Interviewer: A phenylalanine on a helix, beside a run of acidic residues, marks the site on our target, a cold shock domain-containing protein from Actinomycetes.

The target sequence is: MVQATVRQWDEDEGWGIIDSEETPGGCWANFSMIEMPGYRFLTAGDSVILEWEAGEQDGFDYVAVRITPSPETSKG

The starting nanobody is: QVQLQESGGGLVQPGGSLRLSCIASGRTFDILLMGWFRQVPGKERTFVSGIFWKKGRIYYVNSVKGRFTISRDRAKNTVYLQMNSLKPEDTAVYYCAAFLRSTREMYWGQGTQVTVSS

Backbone model:
């Protein structure tokens, strides 16, 4: 698991890219991988805890397994 | 808000098939995503399959890929789940779900029981 930041999120298709030091080039993710009560969409700039695996998806070398919102970086 | 009504559950032998249907009513213009989750007693609801309503992007949990097919009828605000090659592990209450864009909330049907047993 690694601290990561959401690069971009496509709300209409339910996927996005997450950046971390362990996933150079970016990590592909979809909404079903987000573990949180109620809210399952991300916003660019959000801080998350990322579990990832190596794999090719849409030109990315990493795919998310699980994404958890970071409690210490929640805005508001 | 949106109301969801599932149908199509039942008892089937391993290797059998069922087709679930879910009709949405109410604020259906606001639907971002419709799909299916399932729940085994004592466990959280888990994602099965979903379709993003505008462009039709489809997702499946890995354990059902190749066996389940989600589809939709946009004119009727209806989503379907064709479940083939059913296994005892698929036994659960299946819930239709809709995610509304403006509220950012998931709305749920009452659930339909699917039981796969010999």
């Amino acid at each position: 698991m690694v601290q990561a930041t959401v690069r971009q999120w496509d709300e209409d298709e339910g996927w996005g890219i997450i950046d971390s030091e362990e996933t150079p080039g970016g990590c592909w993710a979809n909404f079903s991988m987000i573990e949180m009560p109620g809210y399952r969409f991300l916003t660019a700039g959000d801080s998350v805890i990322l579990e990832w695996e190596a794999g090719e998806q849409d030109g990315f070398d990493y795919v998310a397994v699980r994404i958890t919102p970071s409690p210490e970086t929640s805005k508001g | 808000q949106v109301q969801l009504q599932e149908s199509g559950g039942g008892l089937v032998q391993p290797g059998g098939s069922l087709r679930l249907s879910c009709i949405a009513s109410g604020r259906t213009f606001d639907i971002l995503l419709m799909g299916w989750f399932r729940q085994v007693p004592g466990k959280e609801r888990t994602f099965v399959s979903g379709i993003f309503w505008k462009k039709g992007r489809i997702y499946y949990v890995n354990s059902v890929k190749g066996r389940f097919t989600i589809s939709r009828d946009r004119a009727k605000n209806t989503v379907y789940l064709q479940m083939n090659s059913l296994k005892p592990e698929d036994t659960a209450v299946y819930y239709c779900a809709a995610f509304l864009r403006s509220t950012r909330e998931m709305y749920w049907g009452q659930g339909t029981q699917v039981t796969v047993s010999s």

Designer: Every structure and outcome here comes from comparing computed predictions, with nothing measured. Numbering runs sequentially along each chain, without an antibody scheme. Each step alters the best design so far, the parent sequence.

Interviewer: Should L32Y+R57M be considered a downgrade from the start?

Designer: Yes, a predicted downgrade. Tyr32 in CDR1 adds a hydrogen bond to the backbone of target Glu11. Met57 in CDR2 still touches target Glu13 but cannot form arginine's salt bridge, a loss that may outweigh the gain.

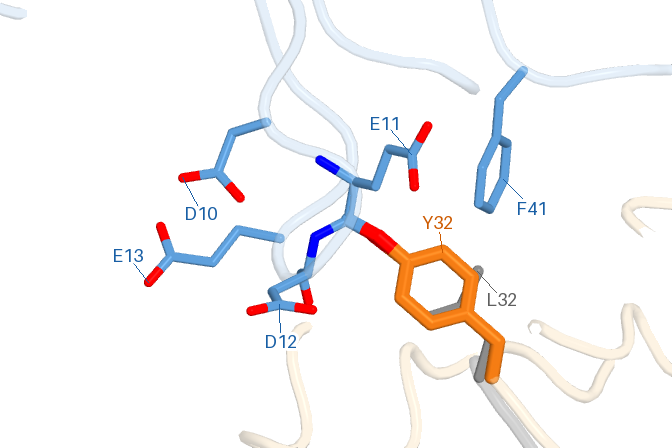
L32Y, with the old side chain gray, the new one orange, and target residues including Glu11 and Phe41 blue. Here and below, any dashes link polar atoms that lie close in one sampled model; the discussion ignores those that don't recur across predictions.

Interviewer: Does L32I+F99I improve recognition of the target?

Designer: No, predicted recognition is about the same, so the parent sequence stays. Binder positions 32 and 99, the latter in CDR3, both trade target Phe41 for Tyr39, and position 32 also leaves Glu11. One hydrophobic contact may substitute for another.

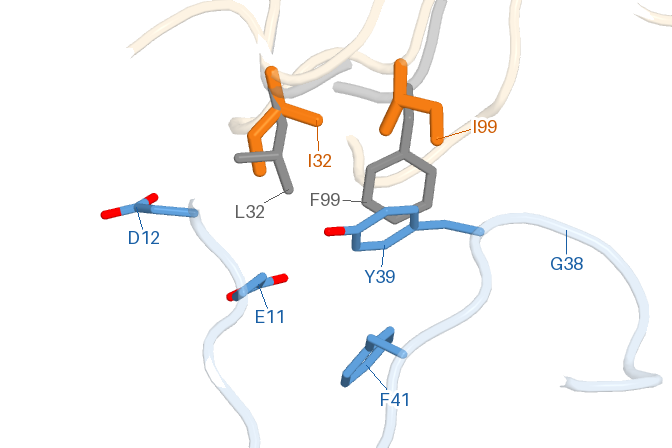
L32I+F99I near target Glu11, Tyr39 and Phe41.

Interviewer: With Y59F+R101A+R104S, should we expect the binder to improve?

Designer: No, expect a steep decline, with no reliable placement on the target. The changes remove the hydroxyl of CDR2's Tyr59, which hydrogen-bonds to the target's Glu13 backbone, and the CDR3 arginines that pair with target Asp12 and Glu11. Their separate costs are unknown.

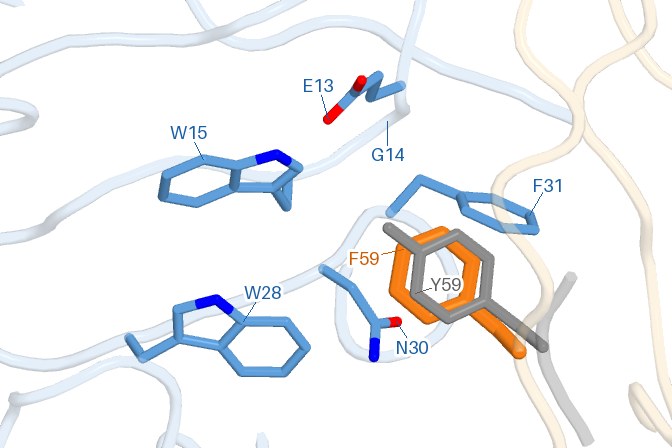
Y59F near target Glu13, Asn30 and Phe31.

Interviewer: Summarise what L33N+F52S does to binding.

Designer: Predicted binding is reduced. In CDR2, Phe52 lies across target Asp12, Glu13, Gly14, Phe31 and Phe41. The new Ser52 and CDR1's Asn33 both hydrogen-bond to target Glu13, but the binder shifts and its Lys54 loses a salt bridge to Asp12. Small polar groups seem a poor exchange for that broad packing.

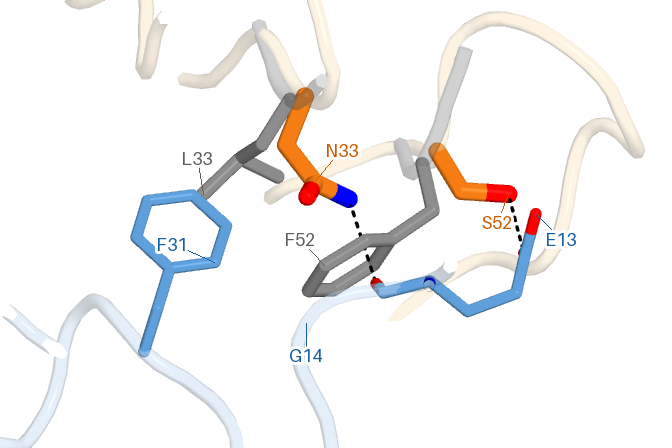
L33N+F52S near target Glu13, Gly14 and Phe31, with the old binder laid onto the new pose.

Interviewer: Is R101K+M106V expected to keep, gain or lose binding?

Designer: It is expected to gain, and becomes the parent sequence. In CDR3, Lys101 keeps the salt bridge to target Asp12 and also rests against Glu11. Val106 settles against target Gly38 and Tyr39, where methionine only grazes Gly38, and binder Arg104 picks up Tyr39 and Phe41. The shorter side chains may let the loop sit closer, though neither is tested alone.

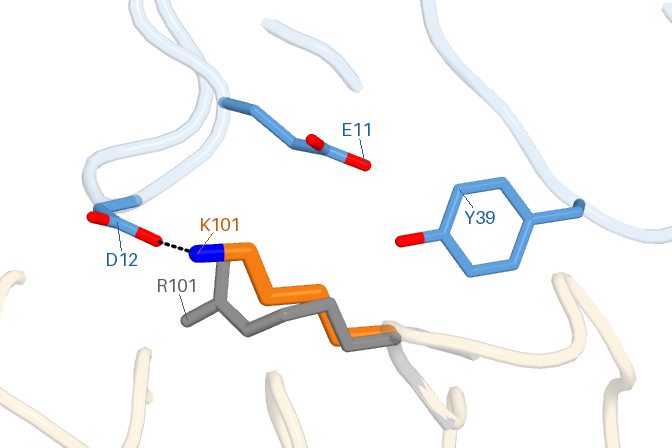
R101K near target Glu11, Asp12 and Tyr39.

Interviewer: Is Y59M+F99H a downgrade from that parent sequence?

Designer: Yes, a large predicted downgrade, leaving no dependable binding arrangement. Binder Tyr59 combines its hydrogen bond with packing against target Gly14, Trp28, Asn30 and Phe31, while binder Phe99 meets Phe31, Tyr39 and Arg40. Methionine lacks the ring and hydroxyl, and histidine is more polar than phenylalanine, so either could contribute.

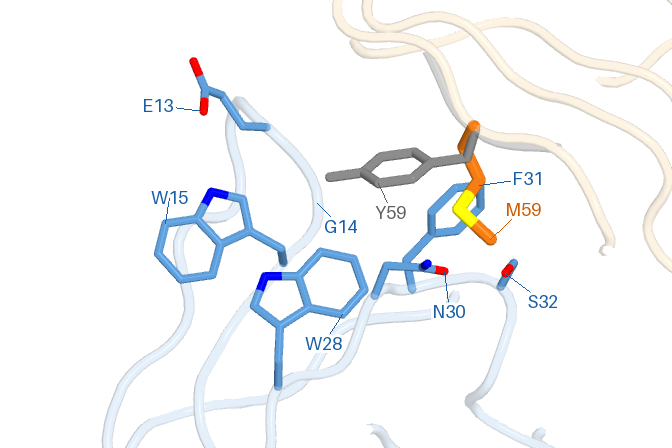
Y59M laid onto the earlier design's pose, near target Glu13, Trp28 and Phe31.

Interviewer: Does L32P+F52L+R104K confer better recognition?

Designer: No, predicted recognition worsens sharply. Binder Pro32 loses touch with target Glu11, and Lys104 keeps Tyr39 but gives up Phe41 and the Glu11 salt bridge. Binder Leu52 retains the same neighbours. Arginine's flat, charged tip may combine pairing and packing in a way lysine cannot, and proline may also distort CDR1.

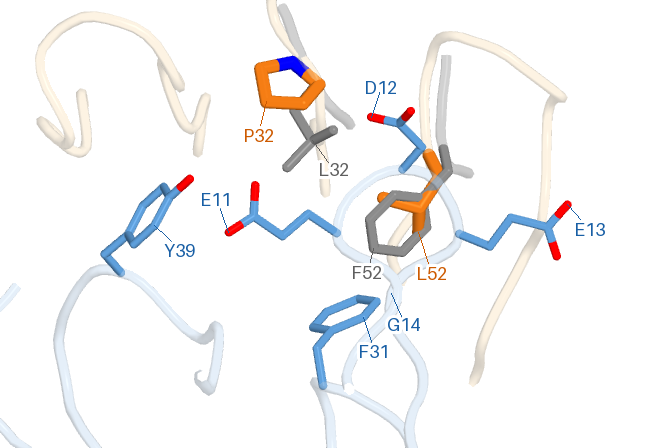
L32P+F52L near target Glu11, Glu13 and Phe31.

Interviewer: If we introduce L32N+F52L, should the binder improve?

Designer: No, expect a decline. Binder Asn32 swaps contact with target Glu11 for a hydrogen bond to Tyr39. Leu52 stays on the target's acidic loop but misses Phe31, which suggests the larger ring spans this patch more reliably.

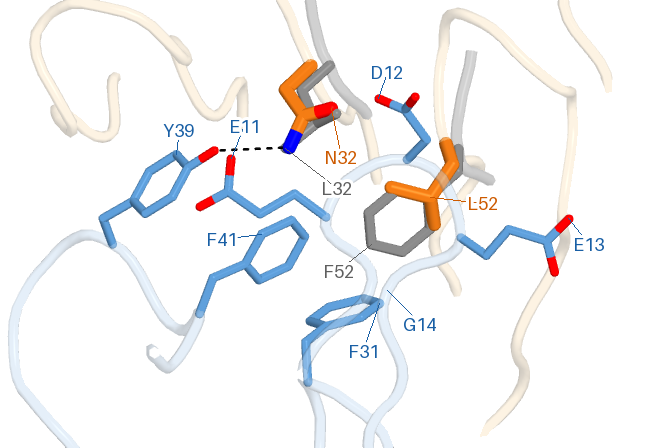
L32N+F52L near target Glu11, Phe31 and Tyr39.

Interviewer: What is the consequence of F29S+V106Y?

Designer: Reduced binding is predicted. Binder Tyr106 keeps target Gly38 but loses Tyr39, perhaps through its bulk, and neighbouring binder residues move onto Phe41. Position 29 in CDR1 makes no lasting target contact either way, so any effect there is probably indirect.

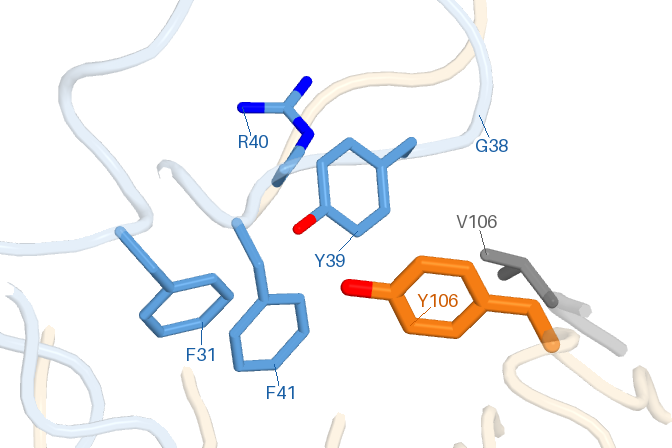
V106Y near target Gly38, Tyr39 and Phe41.

Interviewer: Would K55A+L100Y keep, gain or lose binding?

Designer: It is predicted to keep it, and the parent sequence stands. Ala55 in CDR2 drops the salt bridge to target Glu13, and binder Lys54 loses its own to Asp12. Position 100 in CDR3 only brushes target Tyr39, before and after. The contacts don't explain why those losses cost so little.

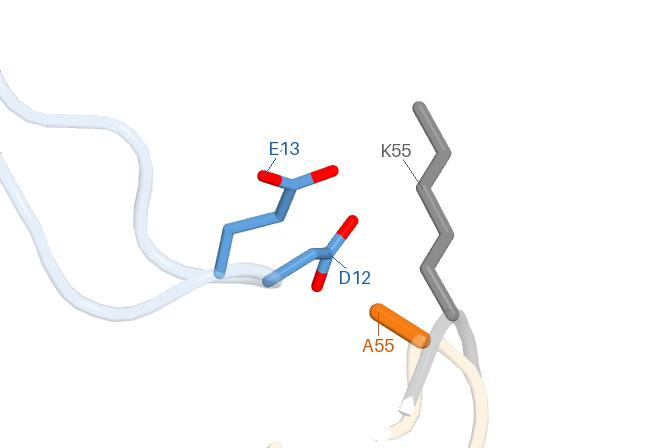
K55A near target Asp12 and Glu13.

Interviewer: Should we count L32I+F99L as a downgrade?

Designer: Yes, this step is a computed downgrade. Binder Leu99 holds target Tyr39 but loses Phe31 and Arg40, and Ile32 hardly reaches the target. The salt bridge from binder Lys101 to Asp12 goes too. In this parent sequence, a ring at 99 may help seat CDR3.

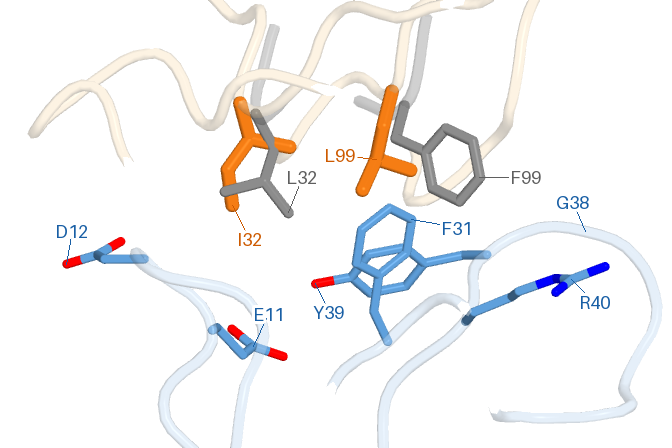
L32I+F99L near target Glu11, Phe31, Tyr39 and Arg40.

Interviewer: Is recognition improved by L33N+Y59N?

Designer: No, predicted recognition is far worse, and the complex has no trustworthy geometry. Binder Leu33 and Tyr59 both lean on target Phe31 in the parent sequence. Small, polar asparagines probably cover that ring poorly, and they lack tyrosine's reach.

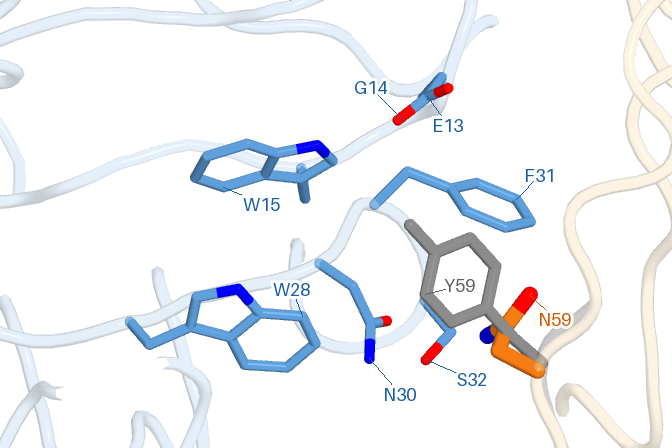
Y59N laid onto the earlier design's pose, near target Glu13, Trp28 and Phe31.

Interviewer: Should we expect improvement from L32S+K55F?

Designer: Yes, improvement is expected, and both changes carry forward. Binder Ser32 leaves target Glu11 and hydrogen-bonds to Tyr39. Phe55 gives up a salt bridge but lies against target Asp12 and Glu13, and binder Lys54 adds packing against Asp12. The gain could come from either change.

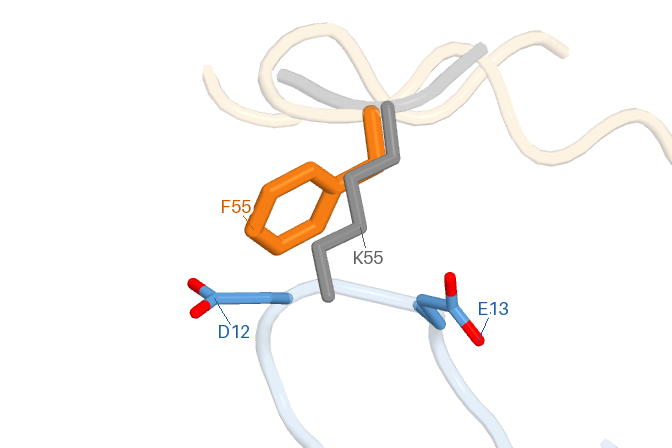
K55F near target Asp12 and Glu13.

Interviewer: Sum up the effect of R57Y+L100G.

Designer: Modelled binding is greatly reduced. Binder Arg57 forms salt bridges with target Glu13 and Asp58, whereas tyrosine merely touches Glu13. The hydrogen bond from binder Ser32 also disappears. The missing charge is a plausible cause, although glycine at 100 may loosen CDR3 as well.

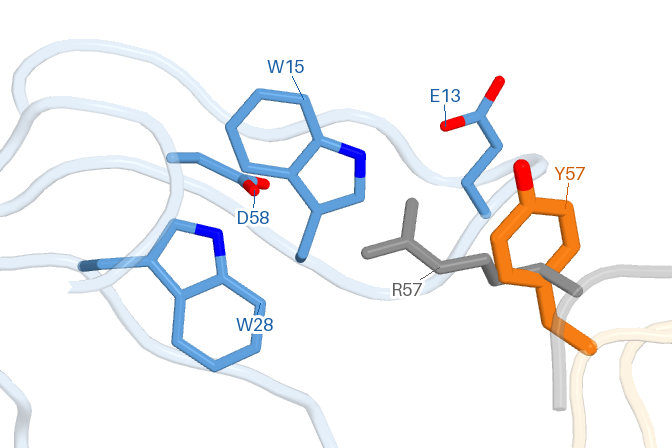
R57Y near target Glu13, Trp28 and Asp58.

Interviewer: Is F55R+F99Y+L100E likely to keep, gain or lose binding?

Designer: A gain is predicted, and this becomes the parent sequence. Binder Arg55 forms salt bridges with target Asp10 and Glu13. Tyr99 preserves the packing against target Phe31 and Tyr39, while Glu100 stays at the fringe. The new charge pairing is an appealing explanation, but the step doesn't isolate it.

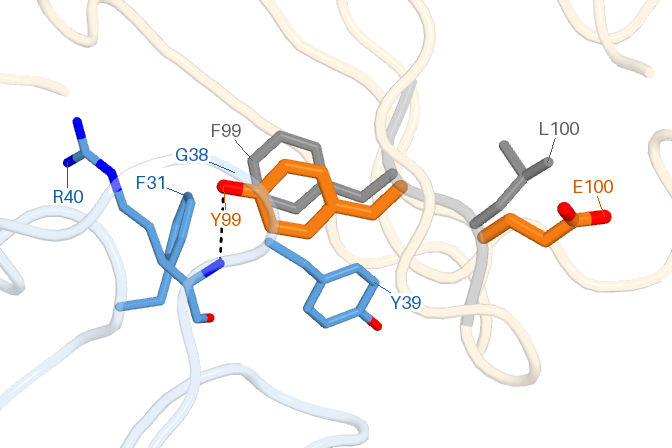
F99Y+L100E near target Phe31 and Tyr39.

Interviewer: Would introducing L33F+R57G+V106A improve the binder?

Designer: No, expect a large decline. Binder Gly57 has no side chain to pair with target Glu13 or Asp58, Ala106 loses target Gly38, and Phe33 extends to Tyr39. The binder repositions, and its Arg55 parts from Asp10. This again suggests that Arg57 helps anchor CDR2.

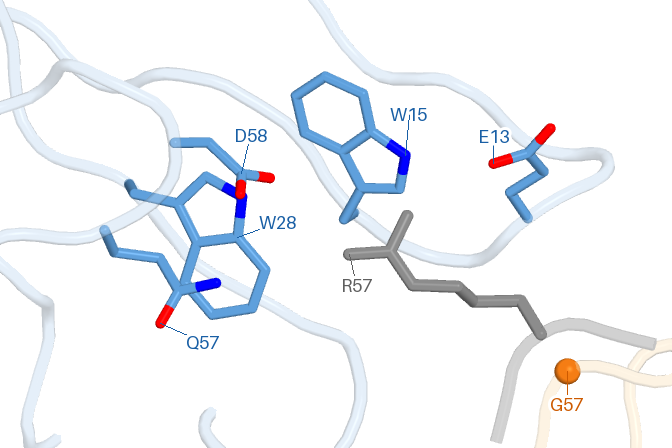
R57G near target Glu13, Trp28 and Asp58.

Interviewer: Does R104S+E105R amount to a downgrade?

Designer: Yes, a severe one in the predictions. Binder Arg104 pairs with target Glu11 and lies against Tyr39 and Phe41, whereas neither Ser104 nor Arg105 holds a stable contact. An arginine one position along apparently cannot do the same job.

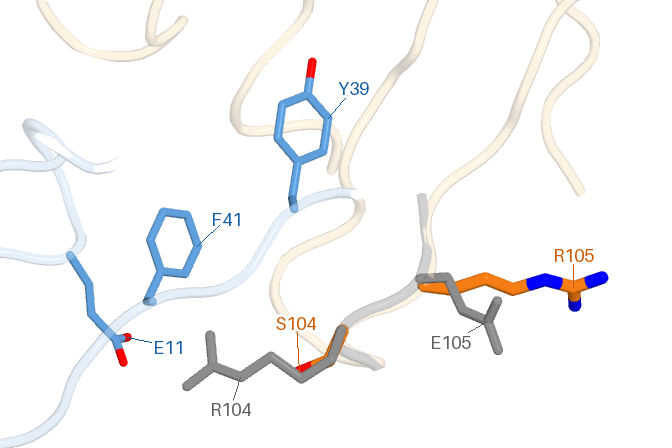
R104S+E105R near target Glu11, Tyr39 and Phe41.

Interviewer: Does L33F+Y99T+E105L improve recognition?

Designer: No, predicted recognition worsens. Binder Thr99 keeps target Tyr39 but no longer reaches Phe31. Phe33 meets target Phe31 as leucine does, and Leu105 stays clear of the target. Losing the ring at 99 may be responsible, though the other changes could contribute.

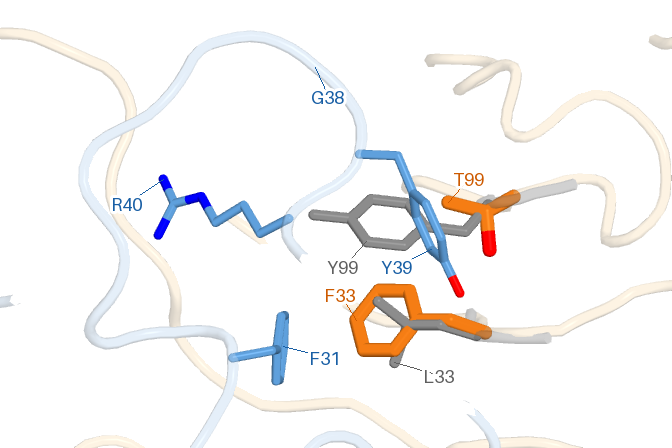
L33F+Y99T near target Phe31 and Tyr39.

Interviewer: Which design comes out best overall?

Designer: The one carrying L32S+K55R+F99Y+L100E+R101K+M106V. It is predicted to be far better than the start, with a confidently modelled interface.

Its sequence is: QVQLQESGGGLVQPGGSLRLSCIASGRTFDISLMGWFRQVPGKERTFVSGIFWKRGRIYYVNSVKGRFTISRDRAKNTVYLQMNSLKPEDTAVYYCAAYEKSTREVYWGQGTQVTVSS

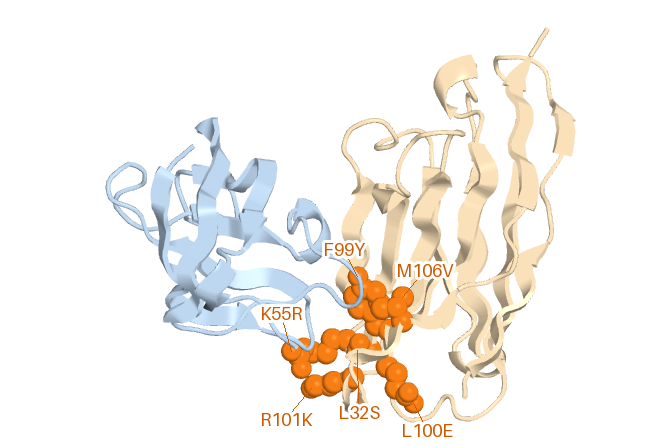
The whole final complex, with the target pale blue, the binder pale orange, and side chains that differ from the start as orange spheres.

Interviewer: What does this target want from a binder?

Designer: The predictions favor well-placed positive charges facing the target's acidic residues. Binder Arg57 pairs with Glu13 and Asp58, Arg104 with Glu11, Arg55 with Asp10 and Glu13, and Lys54 and Lys101 with Asp12. Position 55 is forgiving, since alanine and phenylalanine both appear in variants that hold level or improve.

Around target Phe31, they favor hydrophobic and aromatic cover from binder Leu33, framework Phe47, Phe52, a ring at 99, and Tyr59, which also hydrogen-bonds to the target backbone. Beside target Tyr39, the favored design places a small hydrogen-bonding Ser32 and a compact Val106.

They argue most strongly against replacing binder Tyr59, Arg57 or Arg104, and every variant that alters Leu33 or Phe52 also falls behind. Because the changes always come in combination, each single-position preference remains an inference.